# Side-chain swaps in a nanobody designed against phenylalanine--tRNA ligase

The target was phenylalanine--tRNA ligase from Pichia kudriavzevii.

Target sequence: MYPLCLMSLDKRFISQFKENQISIFKPYSKYPGSQRDISFWLPKTEDGNLVKLHENDLMEIVRENAGDLVESVKLTDEFVHPKTGKHSQTYRINYQSMDRNITNDEVNVMNDKTREELVEKFGVQLR

Starting nanobody, numbered sequentially along the chain: QVQLVESGGGLVQAGDSLRLSCAASGLTSSNYIMGWFRQAPGREREFVASINWGDGDTYGTDSVKGRFAISRDNAKNTMYLQMNSLKPEDTAVYYCAAASLDDDSSDWDYWGQGTQVTVSS

Here is the predicted structure of the unmutated complex.
């Protein structure tokens, strides 16, 4: 599992560079963020193909439940279970307000609704 | 105590079919997965295919897709591996394995003694 990335810039390095550049020019929130991870197994379609789920799909669900409180949604882990062949994704959601503190209880409610909607819309199996 | 016993191995010609059986005893829950591994001389044991004992969902490696089919008979607690279009590179000792799905571990808990499959050209 050692890729040939020594010959080129890694996608994560390029993304990190762009994010750092953007972050330098953004206003800072003085209120702390709160993060949650959501992990799940992707289902397969009736044809046996893997259901497609992208960061934008998850971002859309999170914004429906959290509005402007969602700061970022990032895919942080992805693997195929060696026994079952099921495909897992883990997303990290950062909640942050520019205007106020947000409580753990608020975030938990929004995150629970996001988890429920993921199951409903995409058929994922939460893990 | 879980026990797995493979059978059905043998010597066949390239292009032939062969069906392996794995009789299981001592499995007390449907939250198990059973699978087939194989080990050729001088090589590491490799995963071939698996079947979820609860829902029957199957998974197999790309090298055997379309040629091997895994199945089960719940009444007999027996897993099968139907191997079609056999090639000399399928020559190996085939092992039955079982594991709990109560966690996400990659480890397999129980193993059979193996059955030899030899495919001559």
């Amino acid at each position: 599992m050692y890729p040939l990335c020594l010959m080129s810039l890694d996608k994560r390095f390029i993304s990190q560079f762009k994010e750092n550049q953007i972050s330098i020019f953004k206003p800072y929130s003085k209120y702390p963020g709160s993060q949650r991870d959501i992990s799940f197994w992707l289902p397969k379609t009736e044809d046996g193909n893997l259901v497609k789920l992208h960061e934008n799909d998850l971002m859309e669900i999170v914004r429906e439940n959290a509005g402007d409180l969602v700061e970022s949604v990032k895919l942080t882990d992805e693997f195929v279970h060696p026994k079952t062949g099921k495909h897992s994704q883990t997303y990290r959601i950062n909640y942050q307000s520019m205007d106020r503190n947000i409580t753990n209880d608020e975030v938990n409610v929004m995150n629970d609704k996001t988890r429920e909607e993921l199951v409903e819309k995409f058929g994922v199996q939460l893990r | 105590q879980v026990q797995l016993v493979e059978s059905g191995g043998g010597l066949v010609q390239a292009g032939d079919s062969l069906r392996l059986s794995c009789a299981a005893s001592g499995l007390t829950s449907s939250n198990y997965i059973m699978g087939w591994f194989r080990q050729a001389p001088g090589r590491e044991r490799e995963f071939v295919a698996s079947i979820n004992w609860g829902d029957g969902d199957t998974y197999g490696t790309d090298s055997v897709k379309g040629r091997f089919a895994i199945s089960r008979d719940n009444a007999k607690n027996t897993m099968y591996l139907q191997m079609n279009s056999l090639k000399p590179e399928d020559t190996a000792v085939y092992y039955c394995a079982a594991a709990s799905l109560d966690d996400d571990s990659s480890d397999w808990d129980y193993w059979g003694q193996g059955t030899q499959v030899t495919v001559s050209s």

All structures and outcomes described here were computed, and none has been tested in the laboratory.

1. D107E, in CDR3 of the nanobody, was predicted to be neutral. The swap lengthened an acidic side chain without altering its charge. Neither version could be placed reliably on the target, so there were no contacts to compare. The starting design remained the reference, the best design so far and the basis for the next mutant.

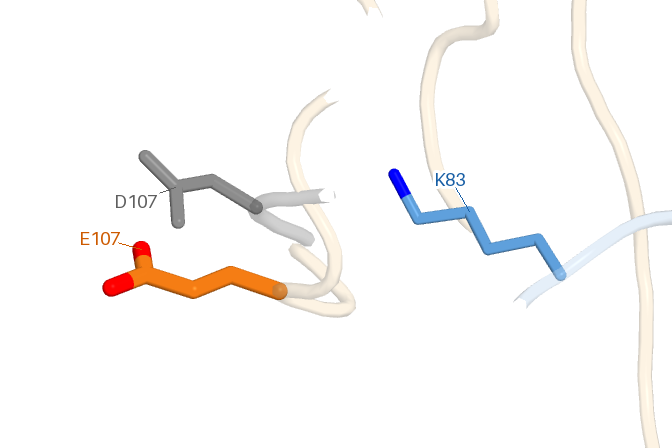
D107E with target K83, showing the old side chain in gray, the new one in orange and the target residue in blue. These views use one predicted model apiece and draw its polar contacts as dashes; the text follows the consensus of the predictions, so the two can differ.

2. S106N, also in CDR3, came out level with the reference in the prediction. Exchanging a small hydroxyl side chain for a larger amide left the binding mode unresolved, and serine was retained.

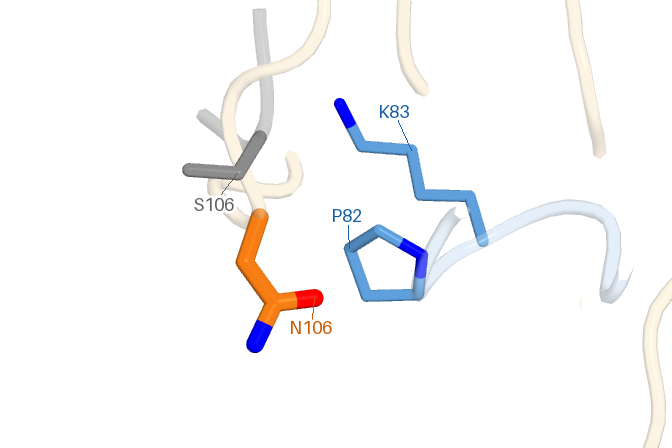
S106N with target P82 and K83.

3. I33V/L101I/D104R, spanning CDR1 and CDR3, was a better predicted binder and became the reference. A defined complex emerged, in which binder V33 rested against target K83 and T84, and binder I101 made a backbone hydrogen bond to target H81. The new R104 formed a salt bridge with target D77 and lay against F79, although it also approached the target's positively charged R127. Because the swaps arrived together, this mutant could not show how much each contributed.

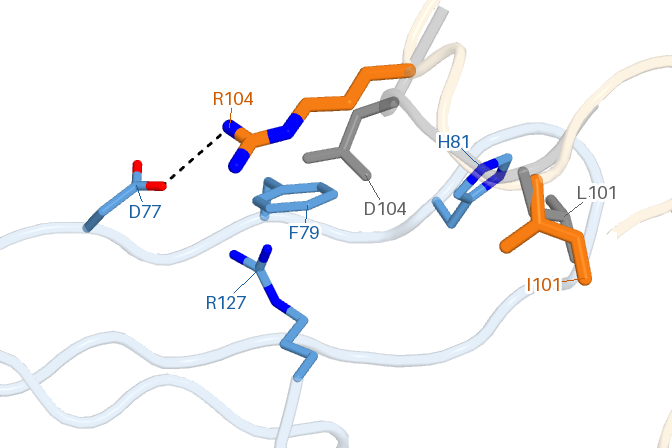
D104R and L101I with target D77, F79, H81 and R127, the old binder overlaid on the new pose.

4. S50W/R104I/S106R, in CDR2 and CDR3, was predicted to be strongly deleterious and was discarded. In the reference, binder S50 hydrogen-bonded to the backbone of target K83, R104 paired with target D77, and S106 touched target P82. The mutant had no dependable binding mode. Replacing small serines with bulky side chains may have crowded the target loop, but that effect could not be separated here from the loss of R104.

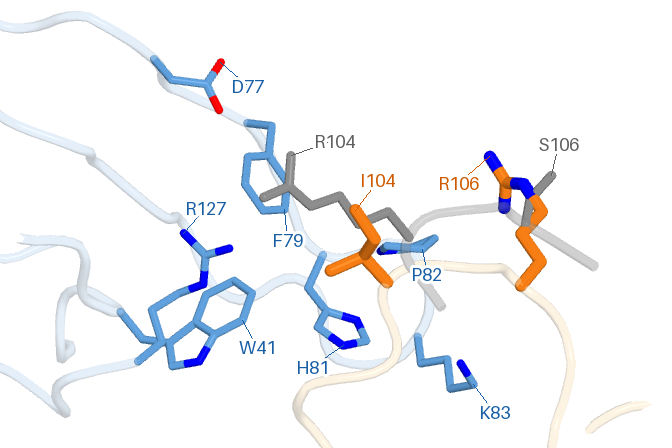
R104I and S106R with target residues including D77, F79, P82 and R127.

5. R104D, which restored the original CDR3 aspartate, came out behind in the prediction. Arginine had engaged target D77 and F79, whereas with aspartate the nanobody no longer settled into a clear position. A carboxylate here would probably be repelled by D77 and would offer little surface to the F79 ring. Arginine was kept.

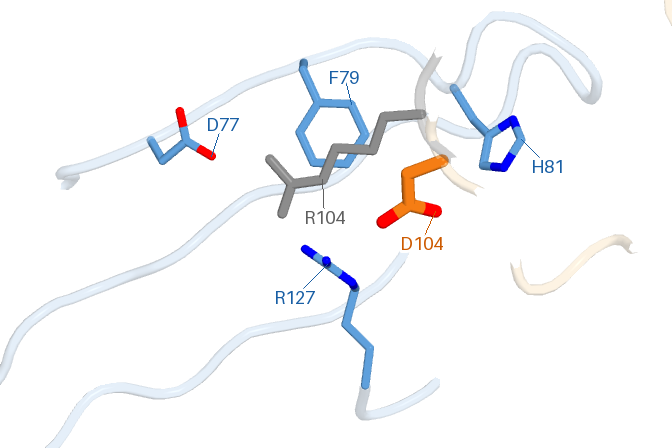
R104D with target D77, F79, H81 and R127.

6. V33P/I101L/W108F, in CDR1 and CDR3, was a much poorer predicted binder and was dropped. Binder V33 and W108 had both pressed against target K83, and I101 had hydrogen-bonded to target H81, but the mutant could not be positioned with confidence. Proline may have distorted the backbone, phenylalanine may have covered the lysine less fully, or leucine's different branching may have shifted CDR3. No single swap could be blamed.

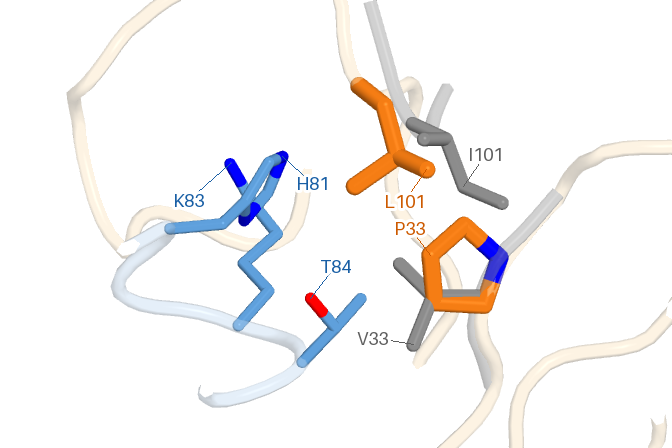
I101L and V33P with target H81, K83 and T84, the mutant overlaid on the earlier design's pose.

7. N52D, in CDR2, was expected to enhance affinity and became the reference. The asparagine had only grazed target K86, while the aspartate formed a salt bridge with it. As these side chains are nearly the same size and shape, the gain most likely came from placing a negative charge beside the lysine.

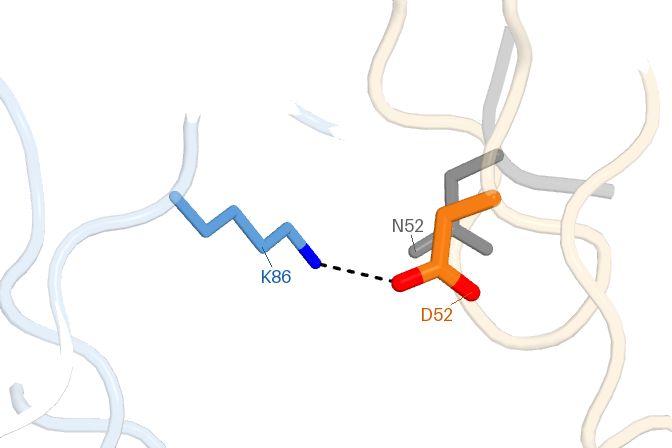
N52D with target K86.

8. D103L, in CDR3, was predicted to be deleterious and was not kept. The aspartate had made backbone hydrogen bonds to target H81 and K83, whereas leucine lay against target W41, F79 and R127. Binder I101 lost its bond to target H81 and its contact with T84, while binder D102 gained a backbone bond to H81 and binder S106 met target P82. CDR3 appeared to have rearranged, at a cost that the new hydrophobic contacts did not repay.

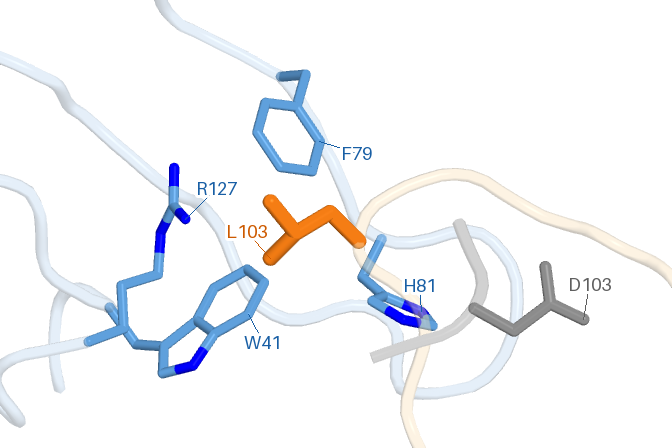
D103L with target W41, F79, H81 and R127, the old binder overlaid on the new pose.

9. D103Y, at the same position, was expected to reduce affinity. Tyrosine preserved the backbone hydrogen bond to target H81 but lost the one to K83, and its ring found no new partner. Together with the leucine result, this suggested that large, mostly hydrophobic side chains suited the position poorly. The reference was unchanged.

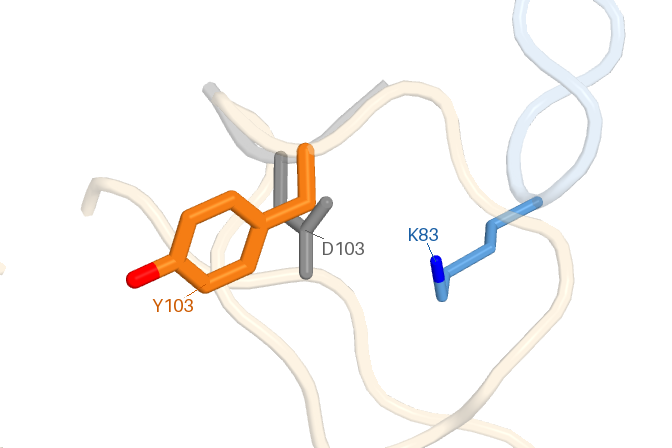
D103Y with target K83.

10. S50H, in CDR2, came out far behind in the prediction and was rejected. It removed the serine that hydrogen-bonded to the backbone of target K83, and no reliable complex was obtained. The site probably had room for a hydroxyl but not for a ring. This would also fit the result for mutant 4, which carried tryptophan here among other swaps.

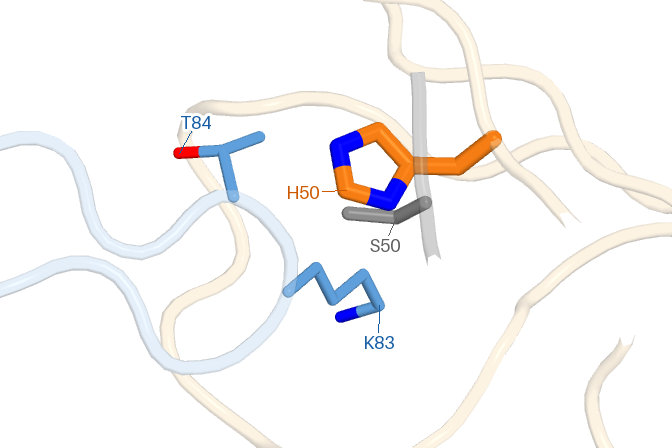
S50H with target K83 and T84.

11. R104I, now made alone in CDR3, was predicted to be neutral, and arginine stayed. Isoleucine maintained contact with target F79, giving up both the salt bridge to D77 and the unfavorable charge near R127. Elsewhere, binder D57 lost its salt bridge to target K86, and binder D103 its backbone bond to target H81. The pairing with D77 thus seemed dispensable, suggesting that aspartate had fared poorly here through its negative charge or weak packing.

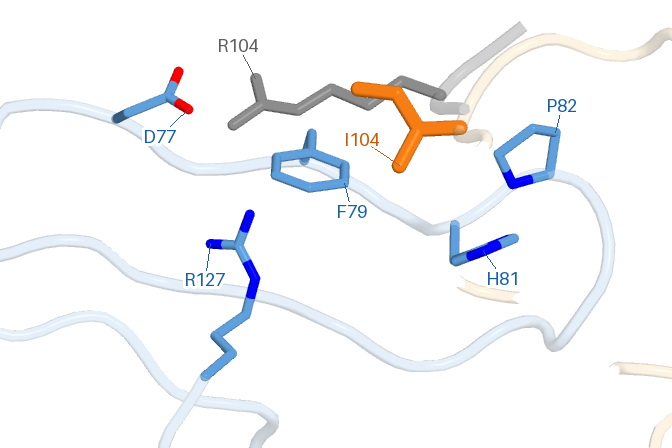
R104I with target D77, F79, H81, P82 and R127.

12. D103Q, in CDR3, was expected to leave affinity about unchanged and was not adopted. Like tyrosine, glutamine kept the backbone hydrogen bond to target H81 and lost the one to K83, so those contacts did not explain why their outcomes differed. A flexible polar side chain may simply have been easier to accommodate, and a negative charge did not appear necessary.

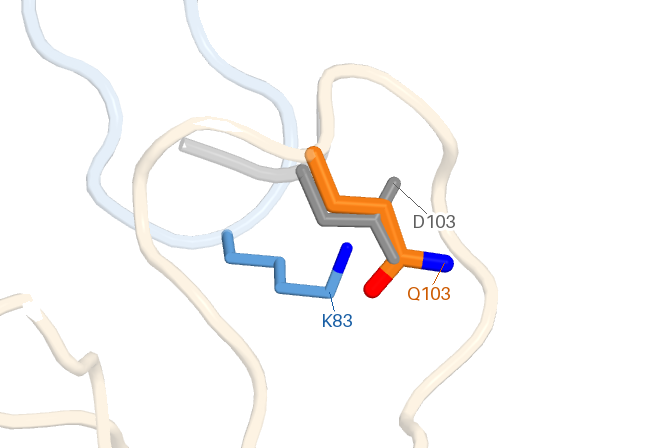
D103Q with target K83.

13. I101N, in CDR3, was a poorer predicted binder. Asparagine retained the backbone hydrogen bond to target H81 and added a side-chain bond to the same residue. However, isoleucine's packing against target T84 disappeared, as did the salt bridge from binder D57 to target K86. The added polar contact apparently could not replace a branched hydrophobic side chain, and isoleucine was retained.

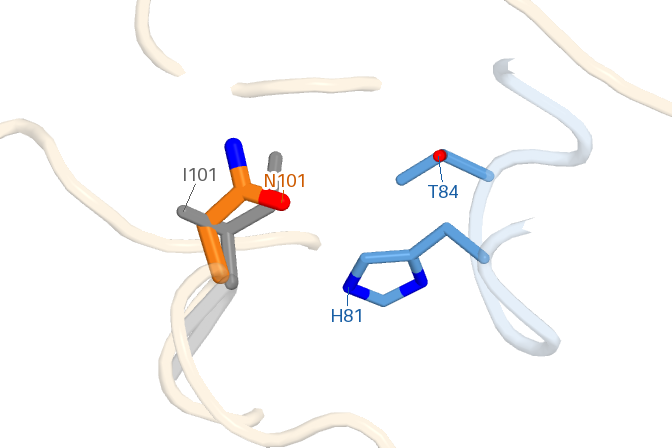
I101N with target H81 and T84.

14. D55F, in CDR2, was predicted to be beneficial and became the reference. The aspartate had formed a salt bridge with target K86, whereas phenylalanine settled against target W41 and Q125. Binder D57 gained a hydrogen bond to Q125, and binder I101 lost contact with target T84. With binder D52 and D57 already pairing with K86, the charge at position 55 was probably worth less than an aromatic ring covering the target's tryptophan.

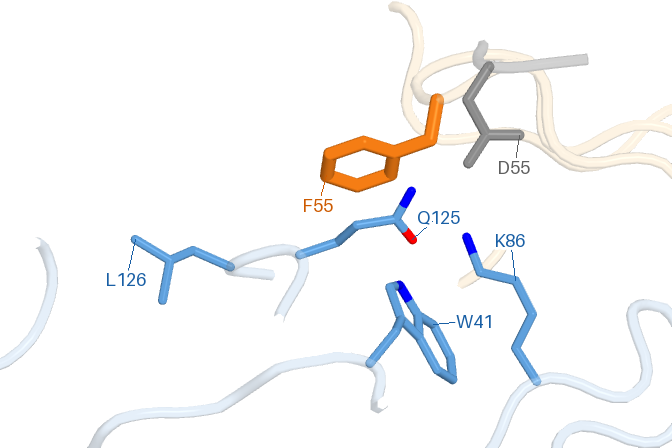
D55F with target W41, K86, Q125 and L126.

15. S105D, in CDR3, came out about even in the prediction and was not carried forward. Aspartate kept serine's backbone hydrogen bond to target K83 and added a salt bridge to it. Binder I101 regained contact with target T84, but binder D103 lost its backbone bond to K83. These changes may have offset one another, or the ion pair may have barely repaid the cost of shedding water.

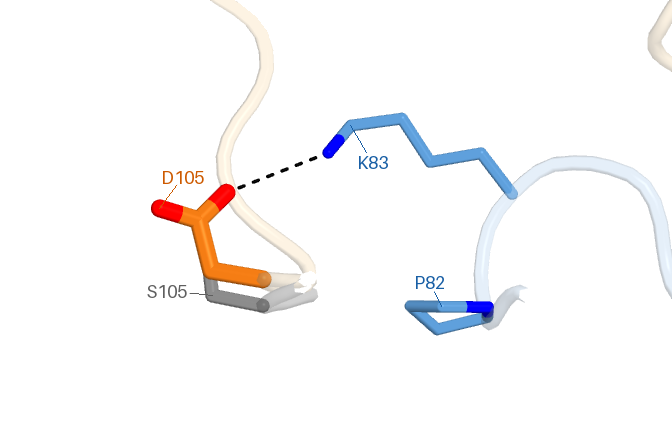
S105D with target P82 and K83.

16. D107E, repeated in CDR3 of the current reference, was predicted to be neutral. Aspartate and glutamate each made a backbone hydrogen bond to target K83. A main-chain contact should depend little on side-chain length, which was consistent with this result. Aspartate remained in place.

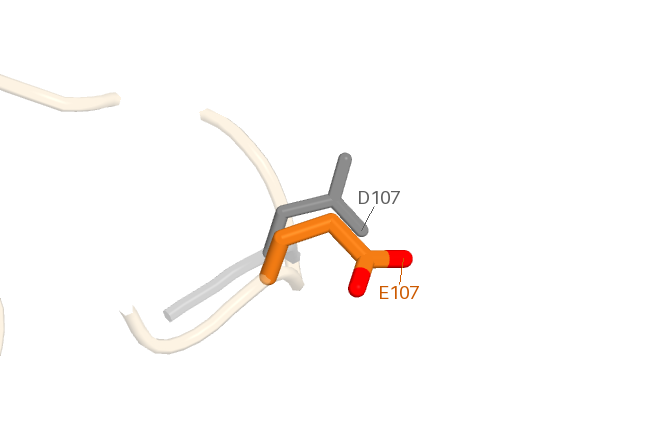
D107E, with no target residue near enough to be drawn.

17. N31D, in CDR1, was expected to have little effect on affinity and was not adopted. Neither residue made a persistent contact with the target. The same chemical change had helped at position 52, but here the new charge had no evident partner.

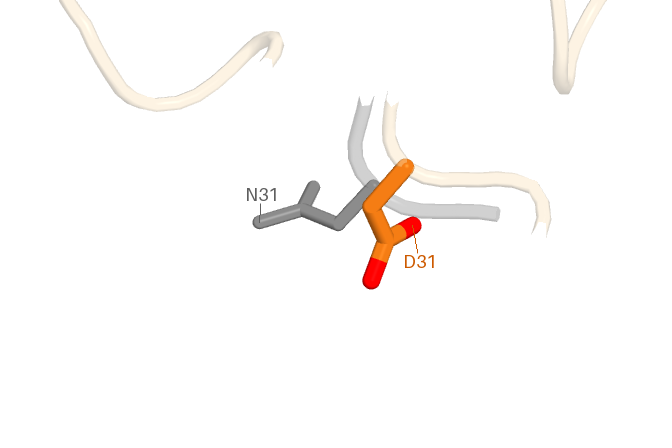
N31D, with no target residue close enough to appear.

18. D57V, in CDR2, was predicted to be strongly deleterious and was discarded. Valine still lay against target K86 but could form neither aspartate's salt bridge to it nor the hydrogen bond to target Q125. Binder F55 also lost contact with target W41, although binder I101 regained target T84. Since mutant 11 had lost the same salt bridge without an overall penalty, the large drop probably reflected the combined disruption around CDR2.

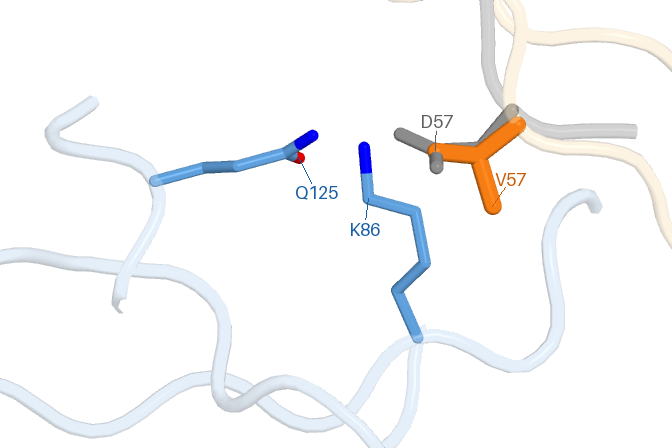
D57V with target K86 and Q125.

The best design overall was mutant 14, which carried I33V/N52D/D55F/L101I/D104R relative to the start. It was a far better predicted binder than the starting nanobody, and its interface was modelled with moderate confidence.

Final sequence: QVQLVESGGGLVQAGDSLRLSCAASGLTSSNYVMGWFRQAPGREREFVASIDWGFGDTYGTDSVKGRFAISRDNAKNTMYLQMNSLKPEDTAVYYCAAASIDDRSSDWDYWGQGTQVTVSS

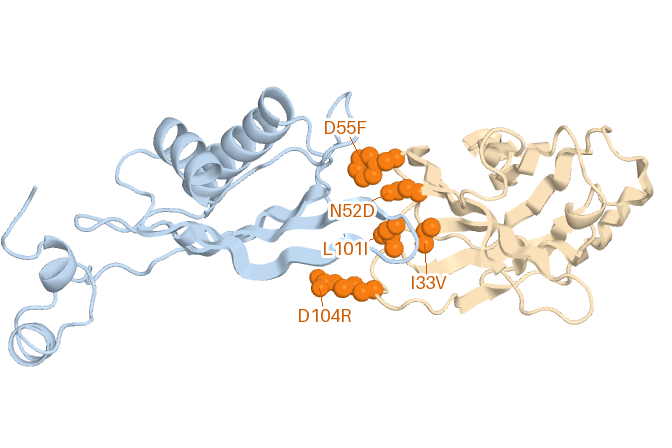
The whole final complex, with the target in pale blue, the binder in pale orange and the side chains that differ from the start as orange spheres.

The predictions favored a binder that enclosed the target's P82–T84 loop and engaged the neighboring strands. Binder V33, A99 and W108 packed around target K83, and binder Y59 covered target T84 and G85, although these positions were not varied individually. Binder I101, D103, S105 and D107 supplied backbone hydrogen bonds to target H81 or K83.

In CDR2, the predictions favored a small hydroxyl at position 50, acidic residues at 52 and 57 facing target K86, and an aromatic ring at 55 against target W41 and Q125. In CDR3, they favored hydrophobic isoleucine at 101, which also touched W41, and a polar residue such as aspartate or glutamine at 103. Position 104 called for a side chain able to pack against target F79, with arginine and isoleucine serving about equally.

The choices predicted to weaken binding were a bulky ring at 50, valine at 57, asparagine at 101, leucine or tyrosine at 103, and aspartate at 104 near target D77. Extra negative charge at 31 or 105 and a longer acid at 107 brought no predicted gain.